User: The target is a MarR family DNA-binding transcriptional regulator from Bartonella.

Target sequence: MKQEDEKPDELQNPIGSLFGYRLRRISADDMAYLGRSLTTLDISTVAASVLMMIHANHGATQSEVGHCLGIKRANMAPITTHLEEKGWIKKTPLNGRSCGLEVTDAGNSLCTRILLEMKKTDAMILRNLTDEEKRIFDQLINKIIH

Starting antibody Fv: VH: QVQLQESGPGLVKPSETLSLTCTVSGFSITRYYWHWVRQAPGKGLEWLGVIEWDGDTEYNTPFTSRLTISVDTSKNQFSLKLSSVTAADTAVYYCARSEDSELLHWGQGTLVTVSS VL: EIVLTQSPDFQSVTPKEKVTITCRASQSVYSYLHWYQQKPDQSPKLLIKHASTLASGIPSRFSGSGSGTDFTLTINSLEAEDAATYYCQQGWDSPDTFGQGTKLEIK

The two are predicted to dock like this:
Amino acid sequence: MKQEDEKPDELQNPIGSLFGYRLRRISADDMAYLGRSLTTLDISTVAASVLMMIHANHGATQSEVGHCLGIKRANMAPITTHLEEKGWIKKTPLNGRSCGLEVTDAGNSLCTRILLEMKKTDAMILRNLTDEEKRIFDQLINKIIH
Amino acid sequence: QVQLQESGPGLVKPSETLSLTCTVSGFSITRYYWHWVRQAPGKGLEWLGVIEWDGDTEYNTPFTSRLTISVDTSKNQFSLKLSSVTAADTAVYYCARSEDSELLHWGQGTLVTVSS
Amino acid sequence: EIVLTQSPDFQSVTPKEKVTITCRASQSVYSYLHWYQQKPDQSPKLLIKHASTLASGIPSRFSGSGSGTDFTLTINSLEAEDAATYYCQQGWDSPDTFGQGTKLEIK
């Protein structure tokens, strides 16, 4: 009887070589890592994305942020209300529009920490790439997206 | 300014499909939220559903099996189809636009009667 | 779904009096509560958005207050043209829902 196992029960992954599958796996790992990192900041990945969008887009409305991030209408109200209750955003009247969203001083400090965690996540995901390979990867991603 | 106008047959036979179109002018349908609301004669307002320009929809629970809301960006229109209608579906049908959740712009409404 | 209960269902009122209509939500809608006016044979018209913000072009005699589950629409000095049916609507959670309506008539 062999001490080393034959692997008769090892599952075959018939889609493992497809780019779409591999991209989904990388994305899942990125989201899981970032989500764990953001727990220390008491914010979910979705709420962090909304906060960062408001930070970059002073005065954007709830619907504008949701549209840009692909977040359903029904999910936007709870997210912005939570951010407001935490004191990270405020709603400000705008000429001829509904309320615009702004990041508070506390929210701005949190955005800085979120960006740091996002950069750490990028570093972790790309840890096996050289600086040259990262540059090439960035170019290839831009070609695929555009 | 922004104008919404409902159009479609005013009379529909029982068991058939009610079909309405909302034509939007003065604003691109490729932004914000587009709703259907109805009002049976002498009754209150009933929200039916909403569509975003990318085809993402939300339907009121009683209508999920019968209701389809769709968008045609090339014509700046969105549409309602309600299948298997009965007399209970007789109502004035309104289309409306929201930026957030408030229904700011409303069409004039069109009465649809379900009768033999 | 969130049920909105308006009170009263009907009110007959004298011109220049203060009118108060309430809307109670079955669970918190925070400030995502809006008020509409509907006159006979007309489309609804937005009066108050987000509980207390007056919509553009609406007379200042209209005001709204409340948050969470309890909301109030106030007409501080009723005019004859205010005879209509009034609805609250929540946009906090899908499906959107309306109150059953409050009909105001002039005595």

Expert: The structures and binding effects described here may be plausible, but all are computed, not measured.

User: Numbering each chain sequentially, what does light-chain Y32N do?

Expert: This CDR-L1 tyrosine hydrogen-bonds to target Q62, T80 and K91 and rests against Q62 and A77. With asparagine, computed binding goes down sharply, so the starting design remains the incumbent. No reliable bound structure emerges. In this setting, the shorter side chain probably cannot replace the tyrosine's contacts.

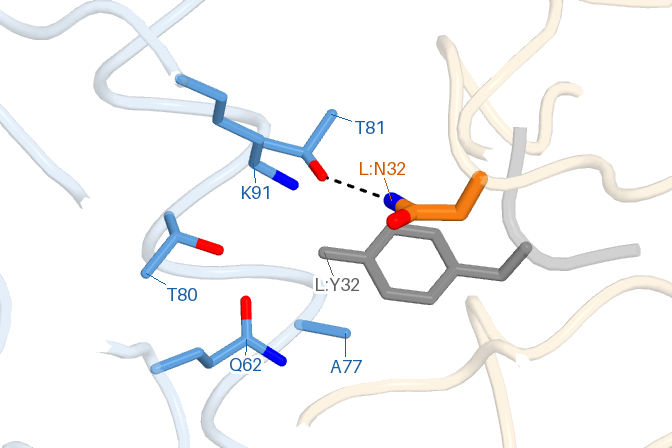
Light-chain Y32N, with the old side chain gray, the new one orange, and target Q62, A77, T80, T81 and K91 blue. Dashes in these pictures mark polar contacts in a single prediction; the text goes by what most predictions agree on, which may be fewer bonds.

User: What about light-chain S94T?

Expert: The serine, in CDR-L3, only grazes target R73. The candidate ranks worse and is dropped. Its placement is uncertain, and so faint a contact does not explain the loss.

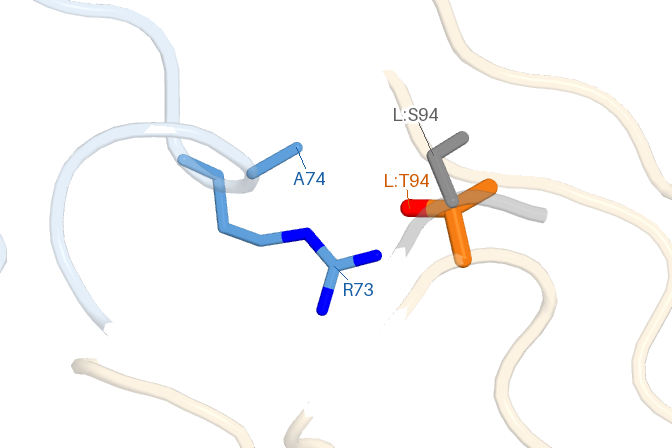
Light-chain S94T beside target R73 and A74.

User: And heavy-chain E58D?

Expert: This CDR-H2 glutamate forms a salt bridge with target R73. The swap is predicted to weaken binding greatly and is discarded. There is no dependable model of the new contacts, but aspartate keeps the charge while being one carbon shorter, which suggests that reach matters.

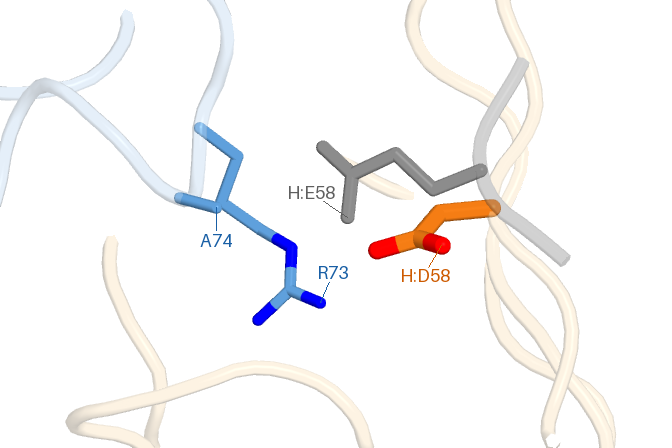
Heavy-chain E58D with target R73 and A74.

User: How does heavy-chain Y33E fare?

Expert: The CDR-H1 ring lies against target S63 and R73. Computed binding goes down, and the tyrosine stays. The complex cannot be modelled with confidence. Although glutamate could pair with arginine, charge seems a poor substitute for the ring's broad surface.

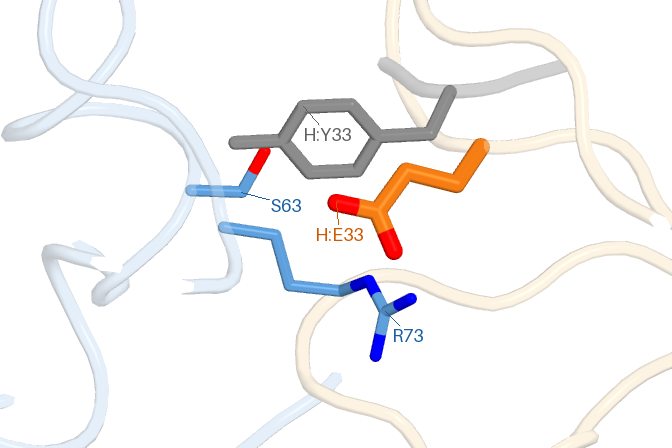
Heavy-chain Y33E near target S63 and R73.

User: What happens with light-chain W92Y?

Expert: This CDR-L3 tryptophan covers A77, P78 and T81 on a target helix. The candidate ranks better and becomes the incumbent. Tyrosine still meets target A77 and P78, while heavy-chain V50 gains contact with target R73. A smaller ring may preserve the packing while letting the antibody settle closer.

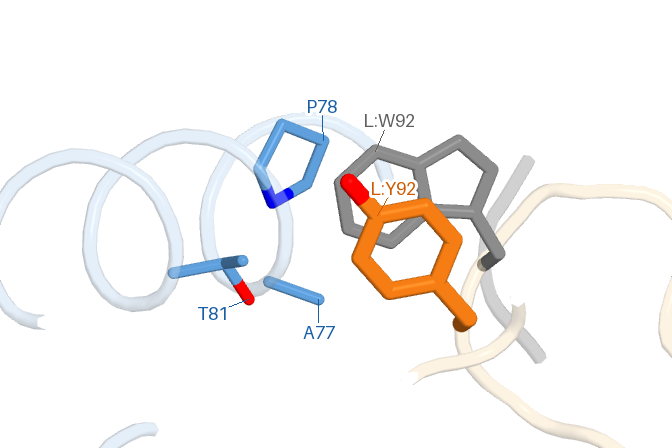
Light-chain W92Y against target A77, P78 and T81.

User: On that background, what does heavy-chain Y33A do?

Expert: It removes the ring that leans on target S63 and R73. The candidate ranks far worse than the incumbent and is set aside. No trustworthy pose results, but the losses with both alanine and glutamate point to a need for the ring's packing.

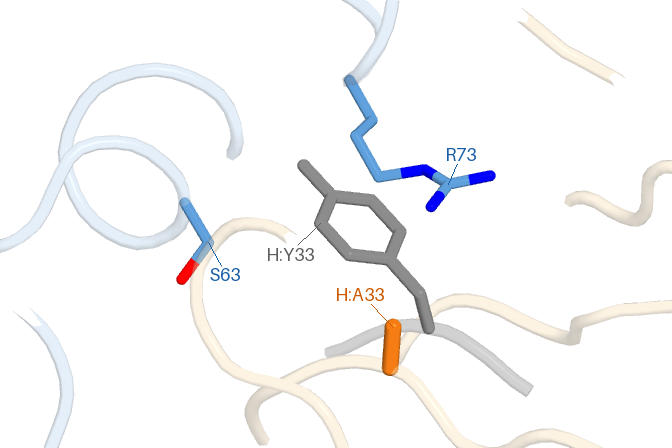
Heavy-chain Y33A with target S63 and R73.

User: How about light-chain Y30F?

Expert: In the incumbent, this CDR-L1 tyrosine touches target T81 and E85. Computed binding is essentially unchanged, so the swap is not kept. Phenylalanine makes the same contacts, suggesting that the hydroxyl adds little.

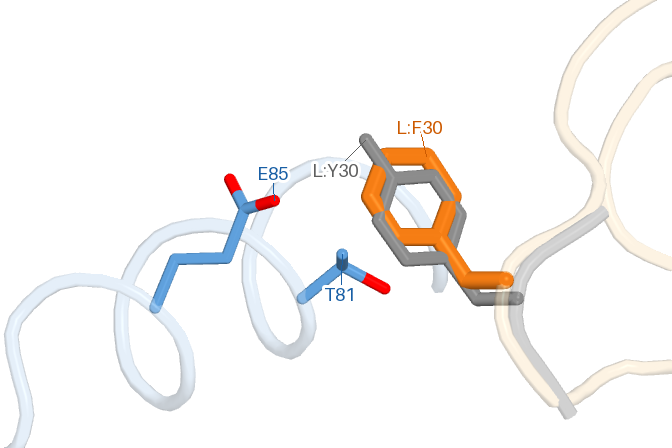
Light-chain Y30F beside target T81 and E85.

User: And heavy-chain Y32G?

Expert: This CDR-H1 tyrosine sits against target S63. The swap is predicted to strengthen binding and joins light-chain W92Y in the incumbent. Glycine hardly reaches target S63, but heavy-chain E99 gains a hydrogen bond to that residue, backbone to backbone. Meanwhile, light-chain Y32 loses its packing against target Q62. Removing the ring may give CDR-H3 room to approach the target's main chain.

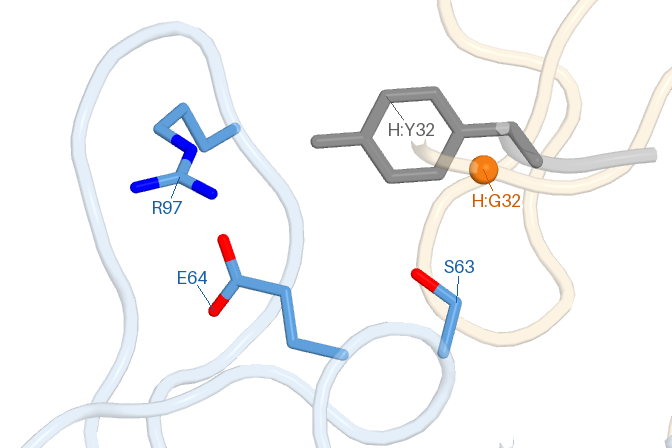
Heavy-chain Y32G near target S63, E64 and R97.

User: What does light-chain D93S change?

Expert: This CDR-L3 aspartate has no lasting contact with the target. The candidate ranks about level with the incumbent, which stays. Serine finds no steady partner either, which probably explains the indifference.

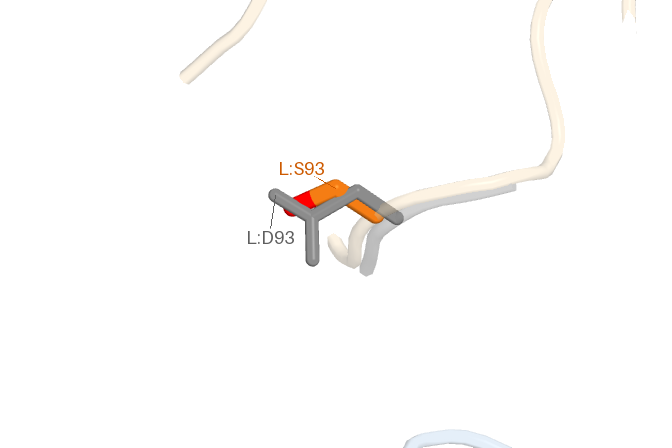
Light-chain D93S, with no target residue near enough to be drawn.

User: What about heavy-chain E58R?

Expert: The glutamate now nestles against target R73 and A74, with a salt bridge to R73 and a hydrogen bond to the A74 backbone. Computed binding goes down steeply, and glutamate is retained. The bound arrangement is unresolved, but arginine would plausibly repel target R73. Together with the aspartate result, this suggests that both charge and length matter.

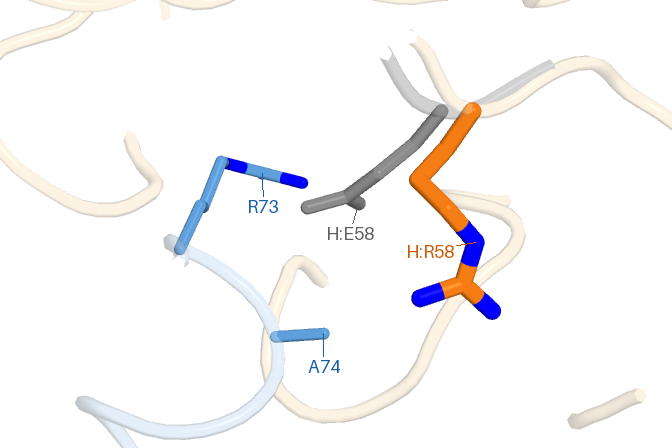
Heavy-chain E58R beside target R73 and A74.

User: How does heavy-chain E52L compare?

Expert: This CDR-H2 glutamate hydrogen-bonds to the backbone of target R73. The candidate ranks far worse and is dropped. Leucine merely brushes target H67. Heavy-chain E99 gains a hydrogen bond to target T61 but loses its backbone bonds with S63 and its salt bridge to R97, while light-chain Y32 picks up contacts with target T81. A leucine side chain cannot hydrogen-bond, and losing that anchor seems to shift the wider interface.

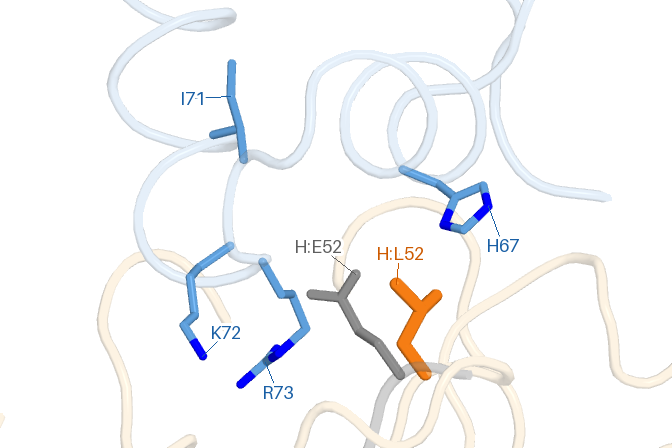
Heavy-chain E52L among target H67, I71, K72 and R73.

User: And light-chain Y92E?

Expert: In the incumbent, this tyrosine spans target A77, P78 and T81. The swap is predicted to weaken binding substantially, so tyrosine stays. Glutamate touches and hydrogen-bonds to target T81 but gives up A77 and P78. Despite some new contacts elsewhere, heavy-chain E99 loses its salt bridge to target R97, and light-chain Y32 its hydrogen bond to target Q62. The nonpolar alanine and proline likely suit a ring better than a charge.

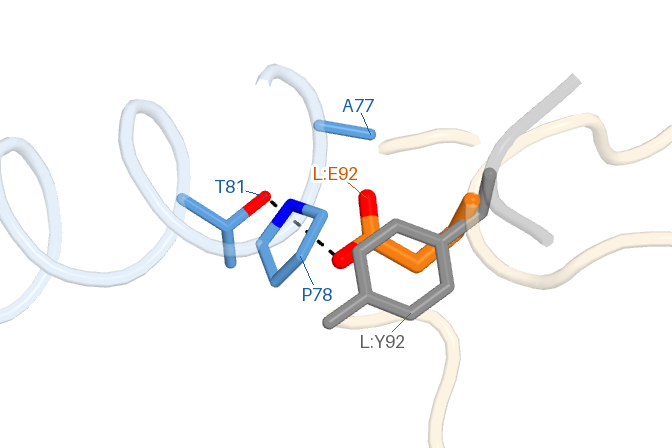
Light-chain Y92E with target A77, P78 and T81.

User: What happens with light-chain D96L?

Expert: This CDR-L3 aspartate makes a salt bridge to target R73. Computed binding goes down a long way, leaving the incumbent in place. The candidate cannot be placed reliably on the target. Leucine presumably leaves the arginine's charge less well balanced.

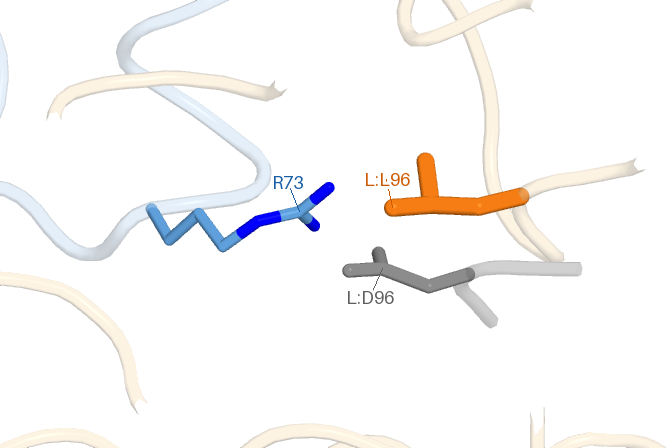
Light-chain D96L next to target R73.

User: What does light-chain Y32N do on the present incumbent?

Expert: The tyrosine still hydrogen-bonds to target Q62, T80 and K91 and rests against A77. This time the candidate ranks better and becomes the incumbent. Asparagine hydrogen-bonds to target T81, heavy-chain D100 to target Q62, and heavy-chain E99 to target T61. That glutamate also loses a backbone hydrogen bond to target S63 and comes near the like charge of target E64.

The same swap ranks far worse on the starting design, so its effect depends on the background. Light-chain W92Y + heavy-chain Y32G may seat the antibody so that the tyrosine is dispensable, but no candidate separates their roles in this reversal.

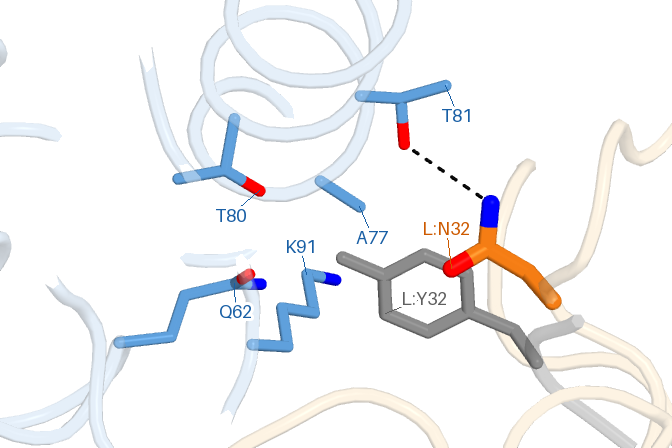
Light-chain Y32N with target Q62, A77, T80, T81 and K91.

User: Which candidate is best overall?

Expert: The one carrying heavy-chain Y32G + light-chain Y32N + light-chain W92Y. It ranks far better than the start, and its interface is predicted with moderate confidence.

Final sequence: VH: QVQLQESGPGLVKPSETLSLTCTVSGFSITRGYWHWVRQAPGKGLEWLGVIEWDGDTEYNTPFTSRLTISVDTSKNQFSLKLSSVTAADTAVYYCARSEDSELLHWGQGTLVTVSS VL: EIVLTQSPDFQSVTPKEKVTITCRASQSVYSNLHWYQQKPDQSPKLLIKHASTLASGIPSRFSGSGSGTDFTLTINSLEAEDAATYYCQQGYDSPDTFGQGTKLEIK

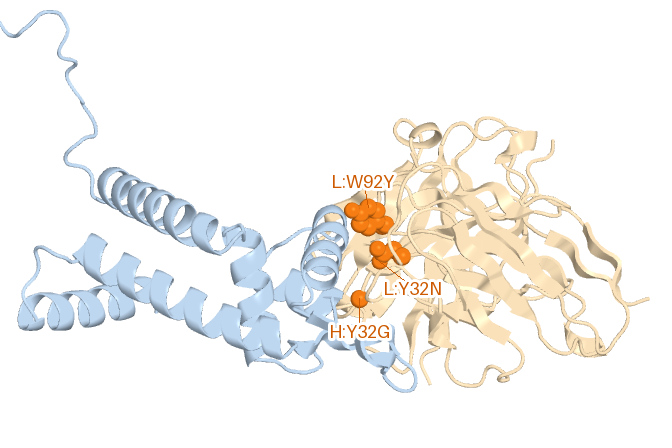
The whole final complex, with the target pale blue, the binder pale orange, and side chains that differ from the start as orange spheres.

User: What does this target want from a binder?

Expert: The predictions favor an acidic and aromatic pocket around target R73. Heavy-chain E58 and light-chain D96 supply salt bridges, heavy-chain E52 hydrogen-bonds to the arginine's backbone, and heavy-chain Y33 lays a ring against it. On the target's A77, P78 and T81 patch, they favor an aromatic at light-chain 92, with tyrosine ahead of tryptophan. At light-chain 30, tyrosine and phenylalanine serve about equally.

They also favor glycine at heavy-chain 32 and, with the other retained swaps present, asparagine at light-chain 32. Both may help heavy-chain E99 and D100 engage target T61, Q62 and S63, though no swap tests those CDR-H3 residues directly.

The changes to avoid are shortening heavy-chain E58 or reversing its charge, putting leucine at heavy-chain 52 or light-chain 96, removing the ring at heavy-chain 33 or light-chain 92, and placing threonine at light-chain 94. Each preference belongs to its background, so a swap can be worth reassessing once other positions change.